# Fitting a nanobody to ribosomal protein bS16

The target is bS16, a protein of the bacterial small ribosomal subunit. Its site combines a short strand, the loop leading into it, two helices and the C-terminal tail.

Target sequence: MIKIRLSRHGMKKKPFYQIIIANVRSSRNGKFIERVGFFNPFAKKNEEKIRISTKRIQYWLEKGAKKTNRIKNLLIQFKKISSNNIKI

Starting binder, a 124-residue nanobody: QVQLQESGGGLVQAGGSLRLSCAASEHISSFEALGWFRQAPGKEREFVAAIWVSFDSTYYADSVKGRFTISRDNAKRTQYLQMSSLKPEDTAVYYCAASNYISTRLGPRYFDYWGQGTQVTVSS

The two are predicted to dock like this:
Amino acid sequence: MIKIRLSRHGMKKKPFYQIIIANVRSSRNGKFIERVGFFNPFAKKNEEKIRISTKRIQYWLEKGAKKTNRIKNLLIQFKKISSNNIKI
Amino acid sequence: QVQLQESGGGLVQAGGSLRLSCAASEHISSFEALGWFRQAPGKEREFVAAIWVSFDSTYYADSVKGRFTISRDNAKRTQYLQMSSLKPEDTAVYYCAASNYISTRLGPRYFDYWGQGTQVTVSS
């Protein structure tokens, strides 16, 4: 089973997440099929909070990959930011 | 290797119109974001317009809203900037840009691929 999920990096109190495509059975060792973006919850005003490849996510969904709940919520958050004017 | 090539720049009178084109030179994988930036002498490169392809969303700098339109033709691997009601303040080198990602920000540092630029000069 292939999942689209967040992979935690960064410091204990300042996480940074990569958005990855991974096989559920192999994800234990940090192995993944493809990195398709990131989520930085502690992004400063001049930094990207979310960067994603929606085309690569859609490709894997069409191959039967499943989104985790965290990924579903992240995509909703991104769409809200996109609809409310993005800061330059 | 992704290469972008602008064309359509030139000299135009104030109030005039111009259409810029930007073609990709190779096997384009799908871009997520397409954009135009400009740089006047002595100034930093500034955002003009962008498309986020998967959302079909367009964004414009306040200084060009209502006068410029960004568009694309996937079959021709080309994006366009239609400029109308041109002002002398629009004089700049115009750059097309692209990225394999969309982002929560729209500055030049968030685009991965760049053309070499085309000069647009708007005379009084």

All structures and binding effects described here come from computation, not experiment. Numbering runs sequentially along each chain, without an antibody scheme. Each candidate is built from and compared with the reference, the best design so far.

## The CDR3 loop

Problem: How does Y101R/I102T/S103A, three adjacent edits in CDR3, affect the starting design?

Solution: It is expected to hurt greatly and is dropped. In the reference, binder Tyr101 lies along target Arg51 to Ser53, Ile102 pairs backbones with target Ile52 and touches Thr54 and Phe78, and Ser103 hydrogen-bonds to target Glu48. The candidate has no reliable pose, and no single edit can be blamed.

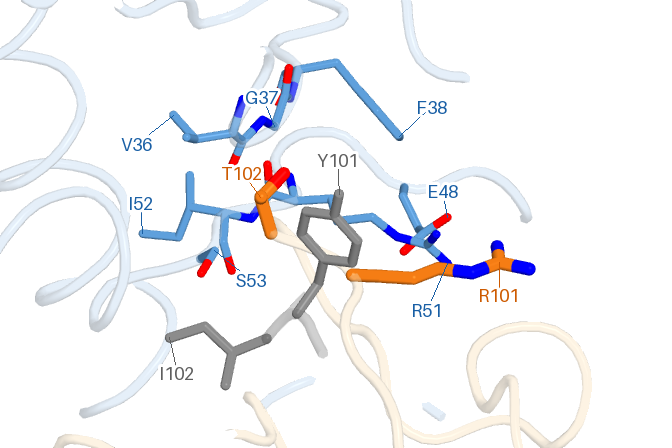
I102T and Y101R overlaid on the reference pose near target Arg51, Ile52 and Ser53, with old side chains gray, new ones orange and target residues blue. These views use one predicted model apiece and draw its polar contacts as dashes; only those that persist from model to model count as bonds in the text.

Problem: What does L106F do, further along CDR3?

Solution: This candidate comes out far behind in the prediction. Binder Leu106 rests against Ile86 in the target's tail and pairs backbones with its Lys87. Phenylalanine yields no dependable placement, perhaps because a rigid ring fits poorly where leucine sits. Leucine stays.

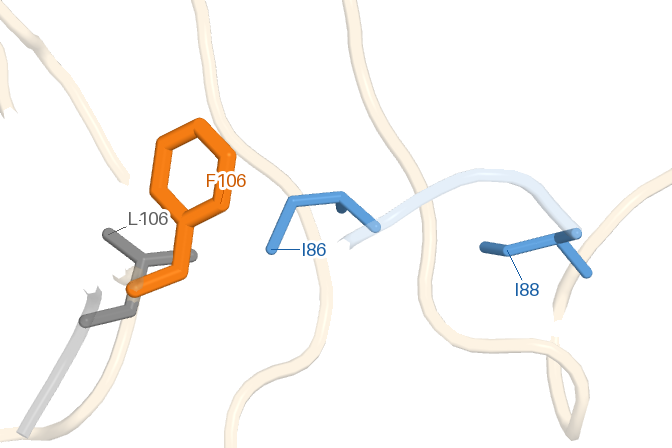
L106F beside target Ile86 and Ile88.

Problem: What follows from R105D, a charge reversal in CDR3?

Solution: The edit is expected to reduce affinity sharply and is discarded. Binder Arg105 hydrogen-bonds to the backbones of target Lys45 and Ile88, linking loop and tail, and lies against target Asn46, Glu47 and Glu48. The new pose is uncertain, but aspartate cannot donate those bonds and would probably repel the glutamates.

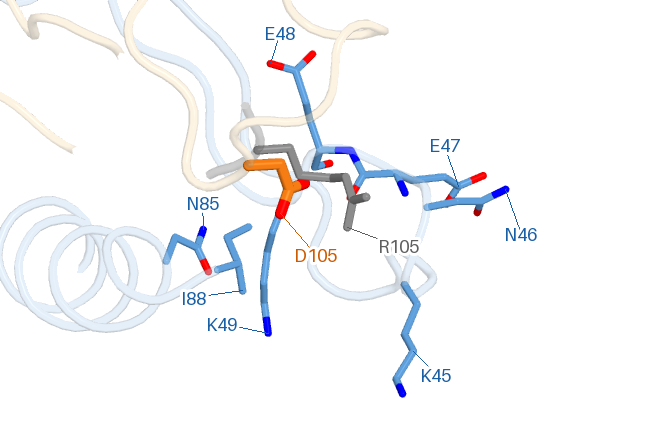
R105D with target Lys45 to Lys49 and Ile88.

Problem: How does CDR3 respond to the larger side chains of I102F/S103H/Y110W?

Solution: The set is computed to be highly unfavorable, so the reference stands. It replaces binder Ile102 at the target strand, along with Ser103 and Tyr110, which both touch target Glu48. Tyr110 also bonds to the backbone of target Asn46. No credible pose emerges, and crowding is only one possible cause.

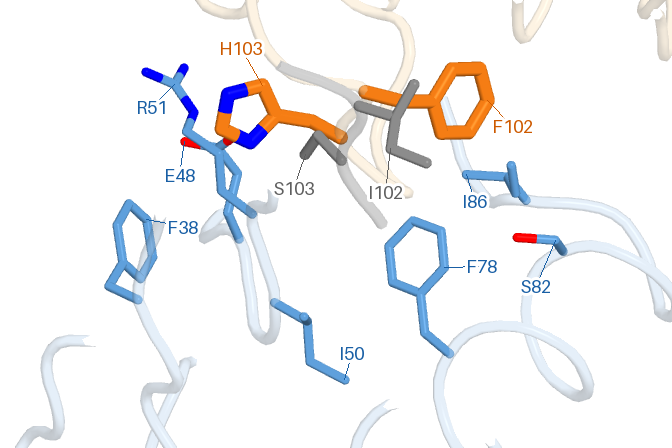
I102F and S103H overlaid on the reference pose near target Glu48, Ile50 and Phe78.

## CDR1 and the flanks of CDR3

Problem: What is the effect of F31L in CDR1?

Solution: It is expected to help, and this candidate becomes the reference. Both phenylalanine and leucine merely graze target Lys55, so the contacts do not explain the gain.

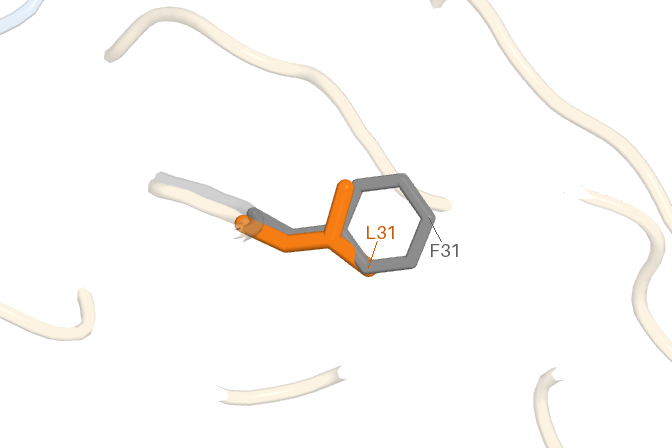
F31L, with no target residue near enough to draw.

Problem: How does Y101E/R109Q/Y110R, which rearranges charges in CDR3, compare?

Solution: It falls far behind in the prediction and is not kept. Binder Glu101 gains salt bridges to target Arg35 and Arg51, and Arg110 retains the bond to target Asn46. However, binder Gln109 has no lasting contact, and Thr104 loses its packing against target Lys49. The new charge pairs may not repay the loss of two aromatic rings, though the contacts leave the large drop unexplained.

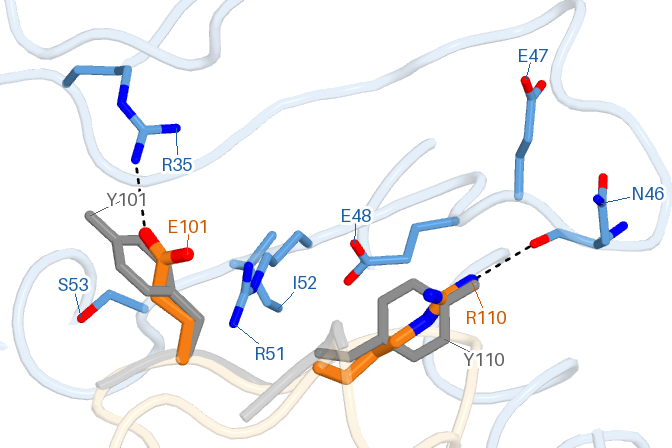
Y101E and Y110R with target Arg35, Asn46, Glu48 and Arg51.

Problem: What happens with E32N/S103Y/D112W, spanning CDR1 and CDR3?

Solution: These edits are expected to hurt badly, and none is retained. Binder Glu32 hydrogen-bonds to target Ser53, Thr54 and the Lys55 backbone, while binder Asp112 forms a salt bridge with target Arg51. The candidate removes both acids and replaces its small Ser103 with a ring. Without a trustworthy pose, any of these could be responsible.

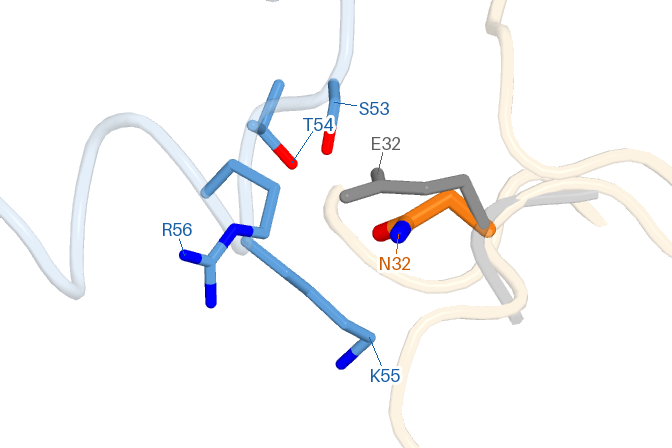
E32N overlaid on the reference pose beside target Ser53 to Arg56.

## CDR1 and CDR2 at the helices

Problem: How does Y59V in CDR2 fare?

Solution: It is computed to be unfavorable, so tyrosine stays. Binder Tyr59 lies against target Ser82 and Ile86 and bonds to the Ser82 backbone, whereas valine hardly reaches either. The binder also loses its backbone pairing with target Lys87 and its salt bridge to Arg51. A large side chain here may help seat the target's tail.

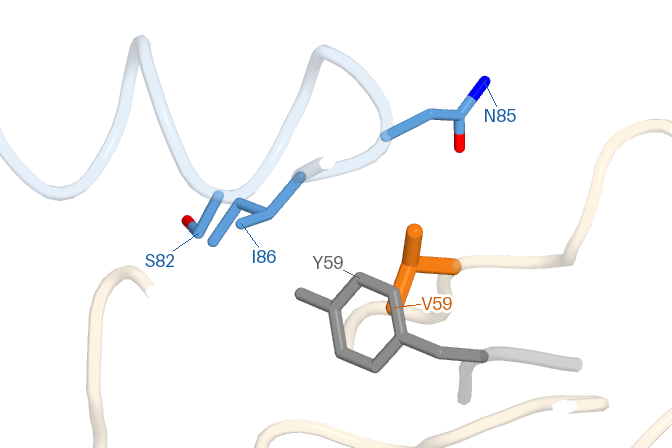
Y59V near target Ser82, Asn85 and Ile86.

Problem: What does E32D do by shortening an acid in CDR1?

Solution: It is expected to enhance affinity and is carried forward. Binder Asp32 gives up the hydrogen bond to target Ser53 but keeps those to Thr54 and the backbones of Thr54 and Lys55. Binder Asn100 and Tyr101 gain bonds to target Ser53 and Arg51, respectively, although Tyr101 sheds some packing and binder Tyr59 loses its bond to target Ser82. The shorter acid plausibly caps the start of this helix more snugly.

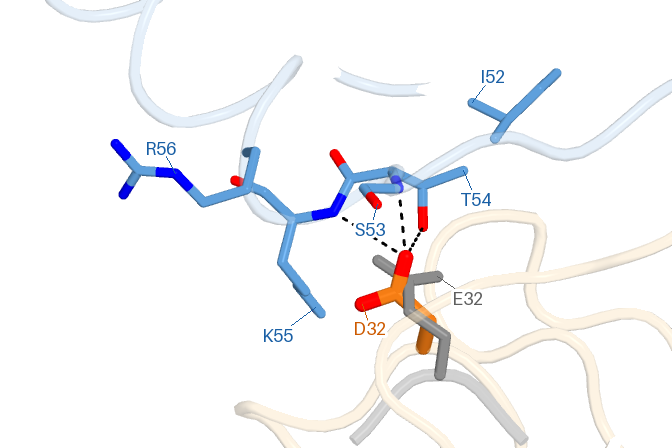
E32D with target Ser53, Thr54 and Lys55.

Problem: Where does I28T/W52F/S54D, in CDR1 and CDR2, leave the design?

Solution: It comes out ahead in the prediction, and all three edits enter the reference. Binder Asp54 keeps serine's hydrogen bond to target Thr54 and adds a salt bridge to Lys55. Binder Phe52 touches target Phe78 and Ile86, where the preceding reference's tryptophan meets only Phe78. Binder position 28 has no lasting contact either way. Charge pairing and aromatic fit are both plausible contributors, but neither is tested alone.

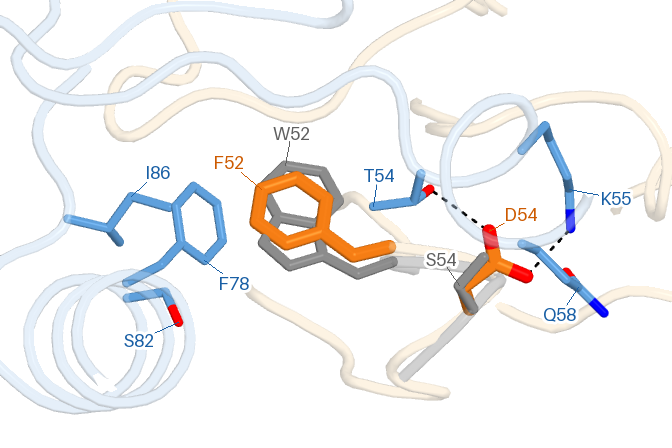
S54D and W52F with target Thr54, Lys55, Phe78 and Ile86.

## The middle of CDR3 and the edge of CDR1

Problem: What does S103I do on its own in CDR3?

Solution: The edit is computed to be strongly unfavorable and is set aside. Isoleucine cannot reproduce serine's hydrogen bond to target Glu48, and the binder has no convincing placement. This single change suggests that the position needs small size, a hydroxyl, or both.

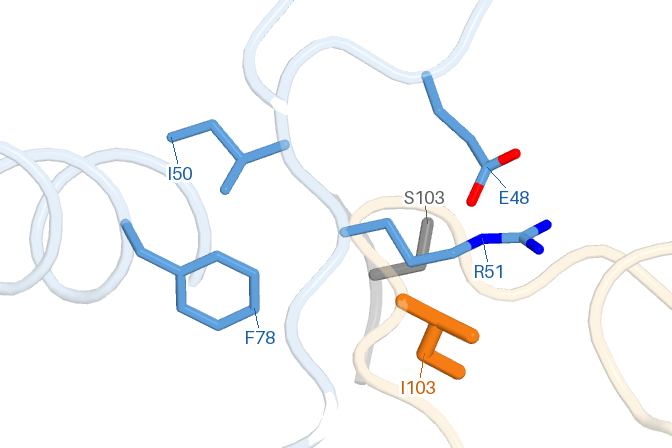
S103I overlaid on the reference pose near target Glu48, Ile50, Arg51 and Phe78.

Problem: How does S29N/S103D/Y110D, in CDR1 and CDR3, compare?

Solution: It is expected to reduce affinity greatly, so the reference holds. Binder Ser29 bonds through its backbone to target Lys55, and binder Ser103 and Tyr110 both touch target Glu48. Two aspartates beside that glutamate would probably be repelled, though there is no reliable pose to confirm it.

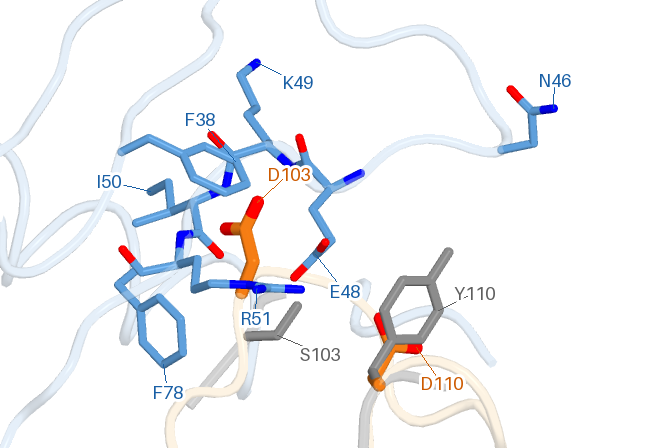
S103D and Y110D overlaid on the reference pose near target Asn46, Glu48 and Arg51.

Problem: What comes of L31Q, a polar substitution in CDR1?

Solution: The prediction is about level, and leucine remains. Glutamine, like leucine, only brushes target Lys55. The earlier gain here may therefore owe more to removing phenylalanine than to any special property of leucine.

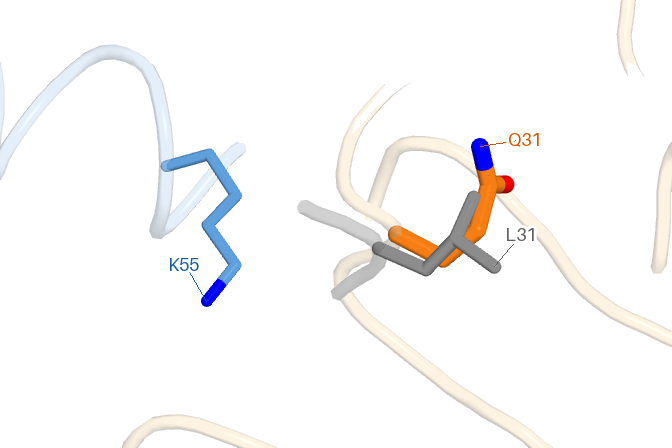
L31Q beside target Lys55.

## The aromatic face of CDR2 and neighboring CDR3

Problem: What is the result of F52M/Y101F/G107N, across CDR2 and CDR3?

Solution: The candidate comes out behind in the prediction and is dropped. Binder Met52 keeps target Phe78 but loses Ile86, Phe101 cannot hydrogen-bond to target Arg51 as tyrosine does, and Asn107 loses glycine's faint contact with the tail. Binder Arg105 and Leu106 also lose their bonds to the tail's backbone. A looser hold on the tail may be the combined cost.

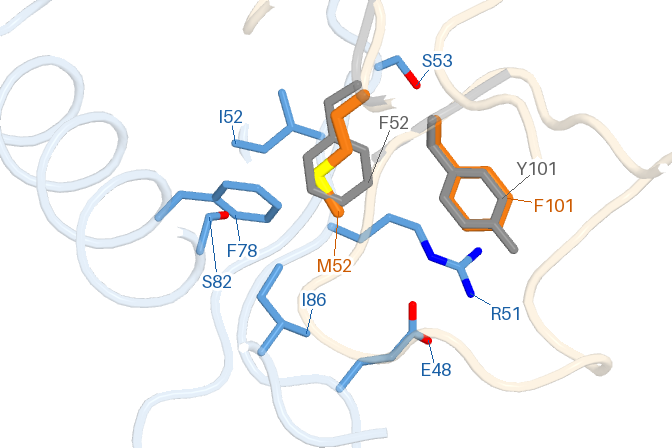
Y101F and F52M with target Arg51, Phe78 and Ile86.

Problem: What does Y59F do by removing a hydroxyl from CDR2?

Solution: It is computed to be roughly neutral and is not adopted. Binder Phe59 loses the hydrogen bond to target Ser82 but still lies against Ser82 and Ile86. Taken with Y59V, this suggests that the ring matters more than the hydroxyl.

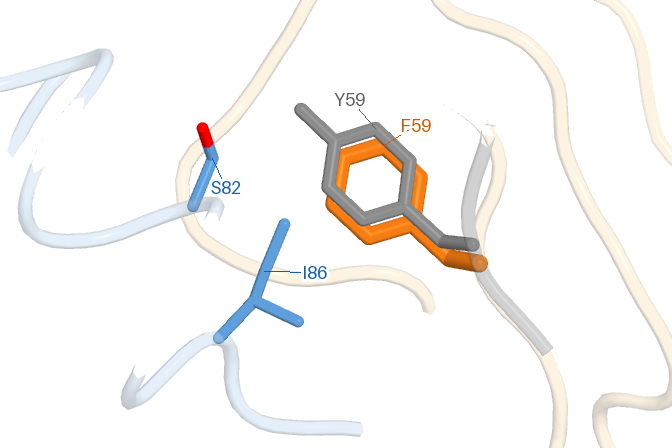
Y59F beside target Ser82 and Ile86.

Problem: How does S29E/S103R/T104W, in CDR1 and CDR3, fare?

Solution: It is expected to hurt severely, and the reference is unchanged. Binder Arg103 forms a salt bridge with target Glu48 but sits near the like charge of Arg51. Binder Trp104 reaches further, to target Phe39 and Gln77, yet loses threonine's bonds to the target backbone at Lys49 and Ile50. Binder Glu29 scarcely meets target Lys55. The added packing apparently cannot offset the lost bonds and repulsion.

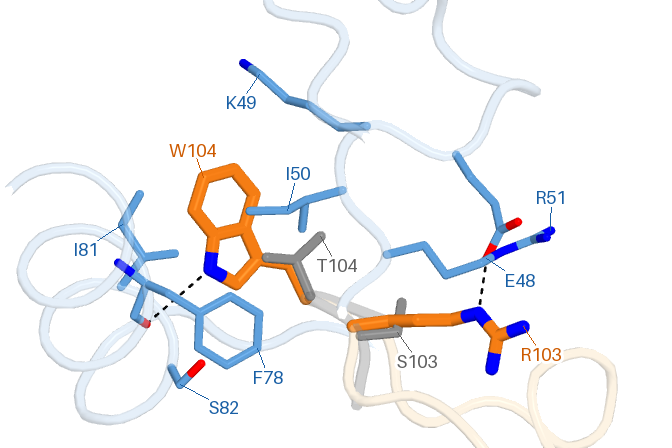
T104W and S103R with target Glu48 to Arg51, Phe78 and Ile81.

Problem: What does F55Y do by adding a hydroxyl to CDR2?

Solution: Predicted affinity is essentially unchanged, so phenylalanine stays. Binder Tyr55 keeps the contact with target Phe78 and loses that with Lys79. The hydroxyl finds no bonding partner on the target.

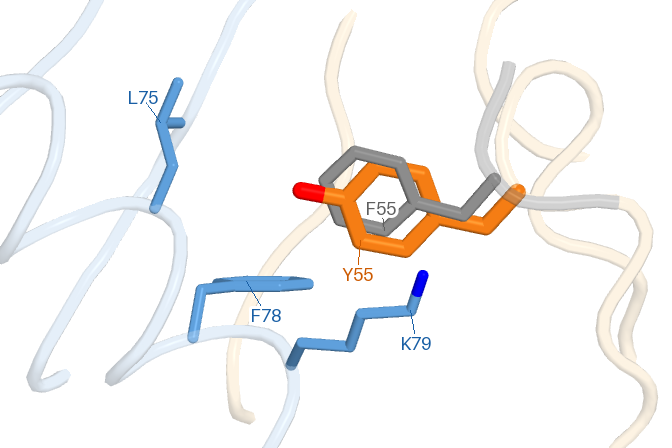
F55Y near target Leu75, Phe78 and Lys79.

## The whole interface

The best design carries I28T/F31L/E32D/W52F/S54D. It comes out far ahead of the start in the prediction, with a confidently modelled interface.

Final sequence: QVQLQESGGGLVQAGGSLRLSCAASEHTSSLDALGWFRQAPGKEREFVAAIFVDFDSTYYADSVKGRFTISRDNAKRTQYLQMSSLKPEDTAVYYCAASNYISTRLGPRYFDYWGQGTQVTVSS

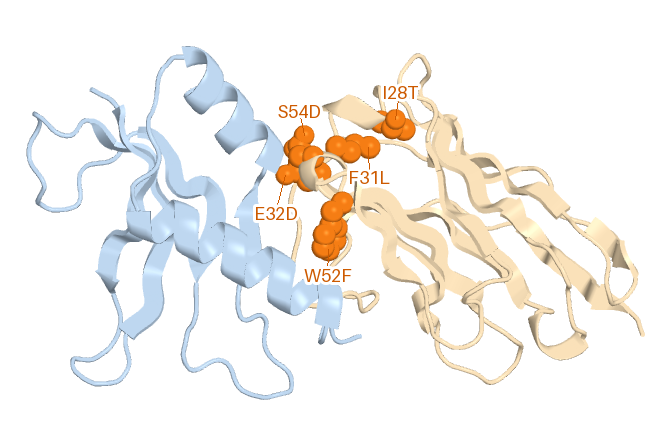
The final complex, with the target pale blue, the binder pale orange and side chains that differ from the start as orange spheres.

The predictions favor keeping CDR3 as it is, with Ile102, Thr104 and Leu106 pairing backbones with the target's strand and tail. They favor a small hydroxyl at binder position 103 beside target Glu48, arginine at 105 to link loop and tail, and leucine over phenylalanine at 106.

Around target Thr54 and Lys55, they favor short acids: binder Asp32 and, less certainly because it arrives with other edits, Asp54. Against target Phe78, Ser82 and Ile86, the best design places aromatic rings at binder positions 52, 55 and 59, with a hydroxyl optional at the last two.

The predictions disfavor an acid at binder position 105, bulk at 103 and a short side chain at 59. They also caution against edit sets that add salt bridges or packing while giving up CDR3's existing fit to the target backbone.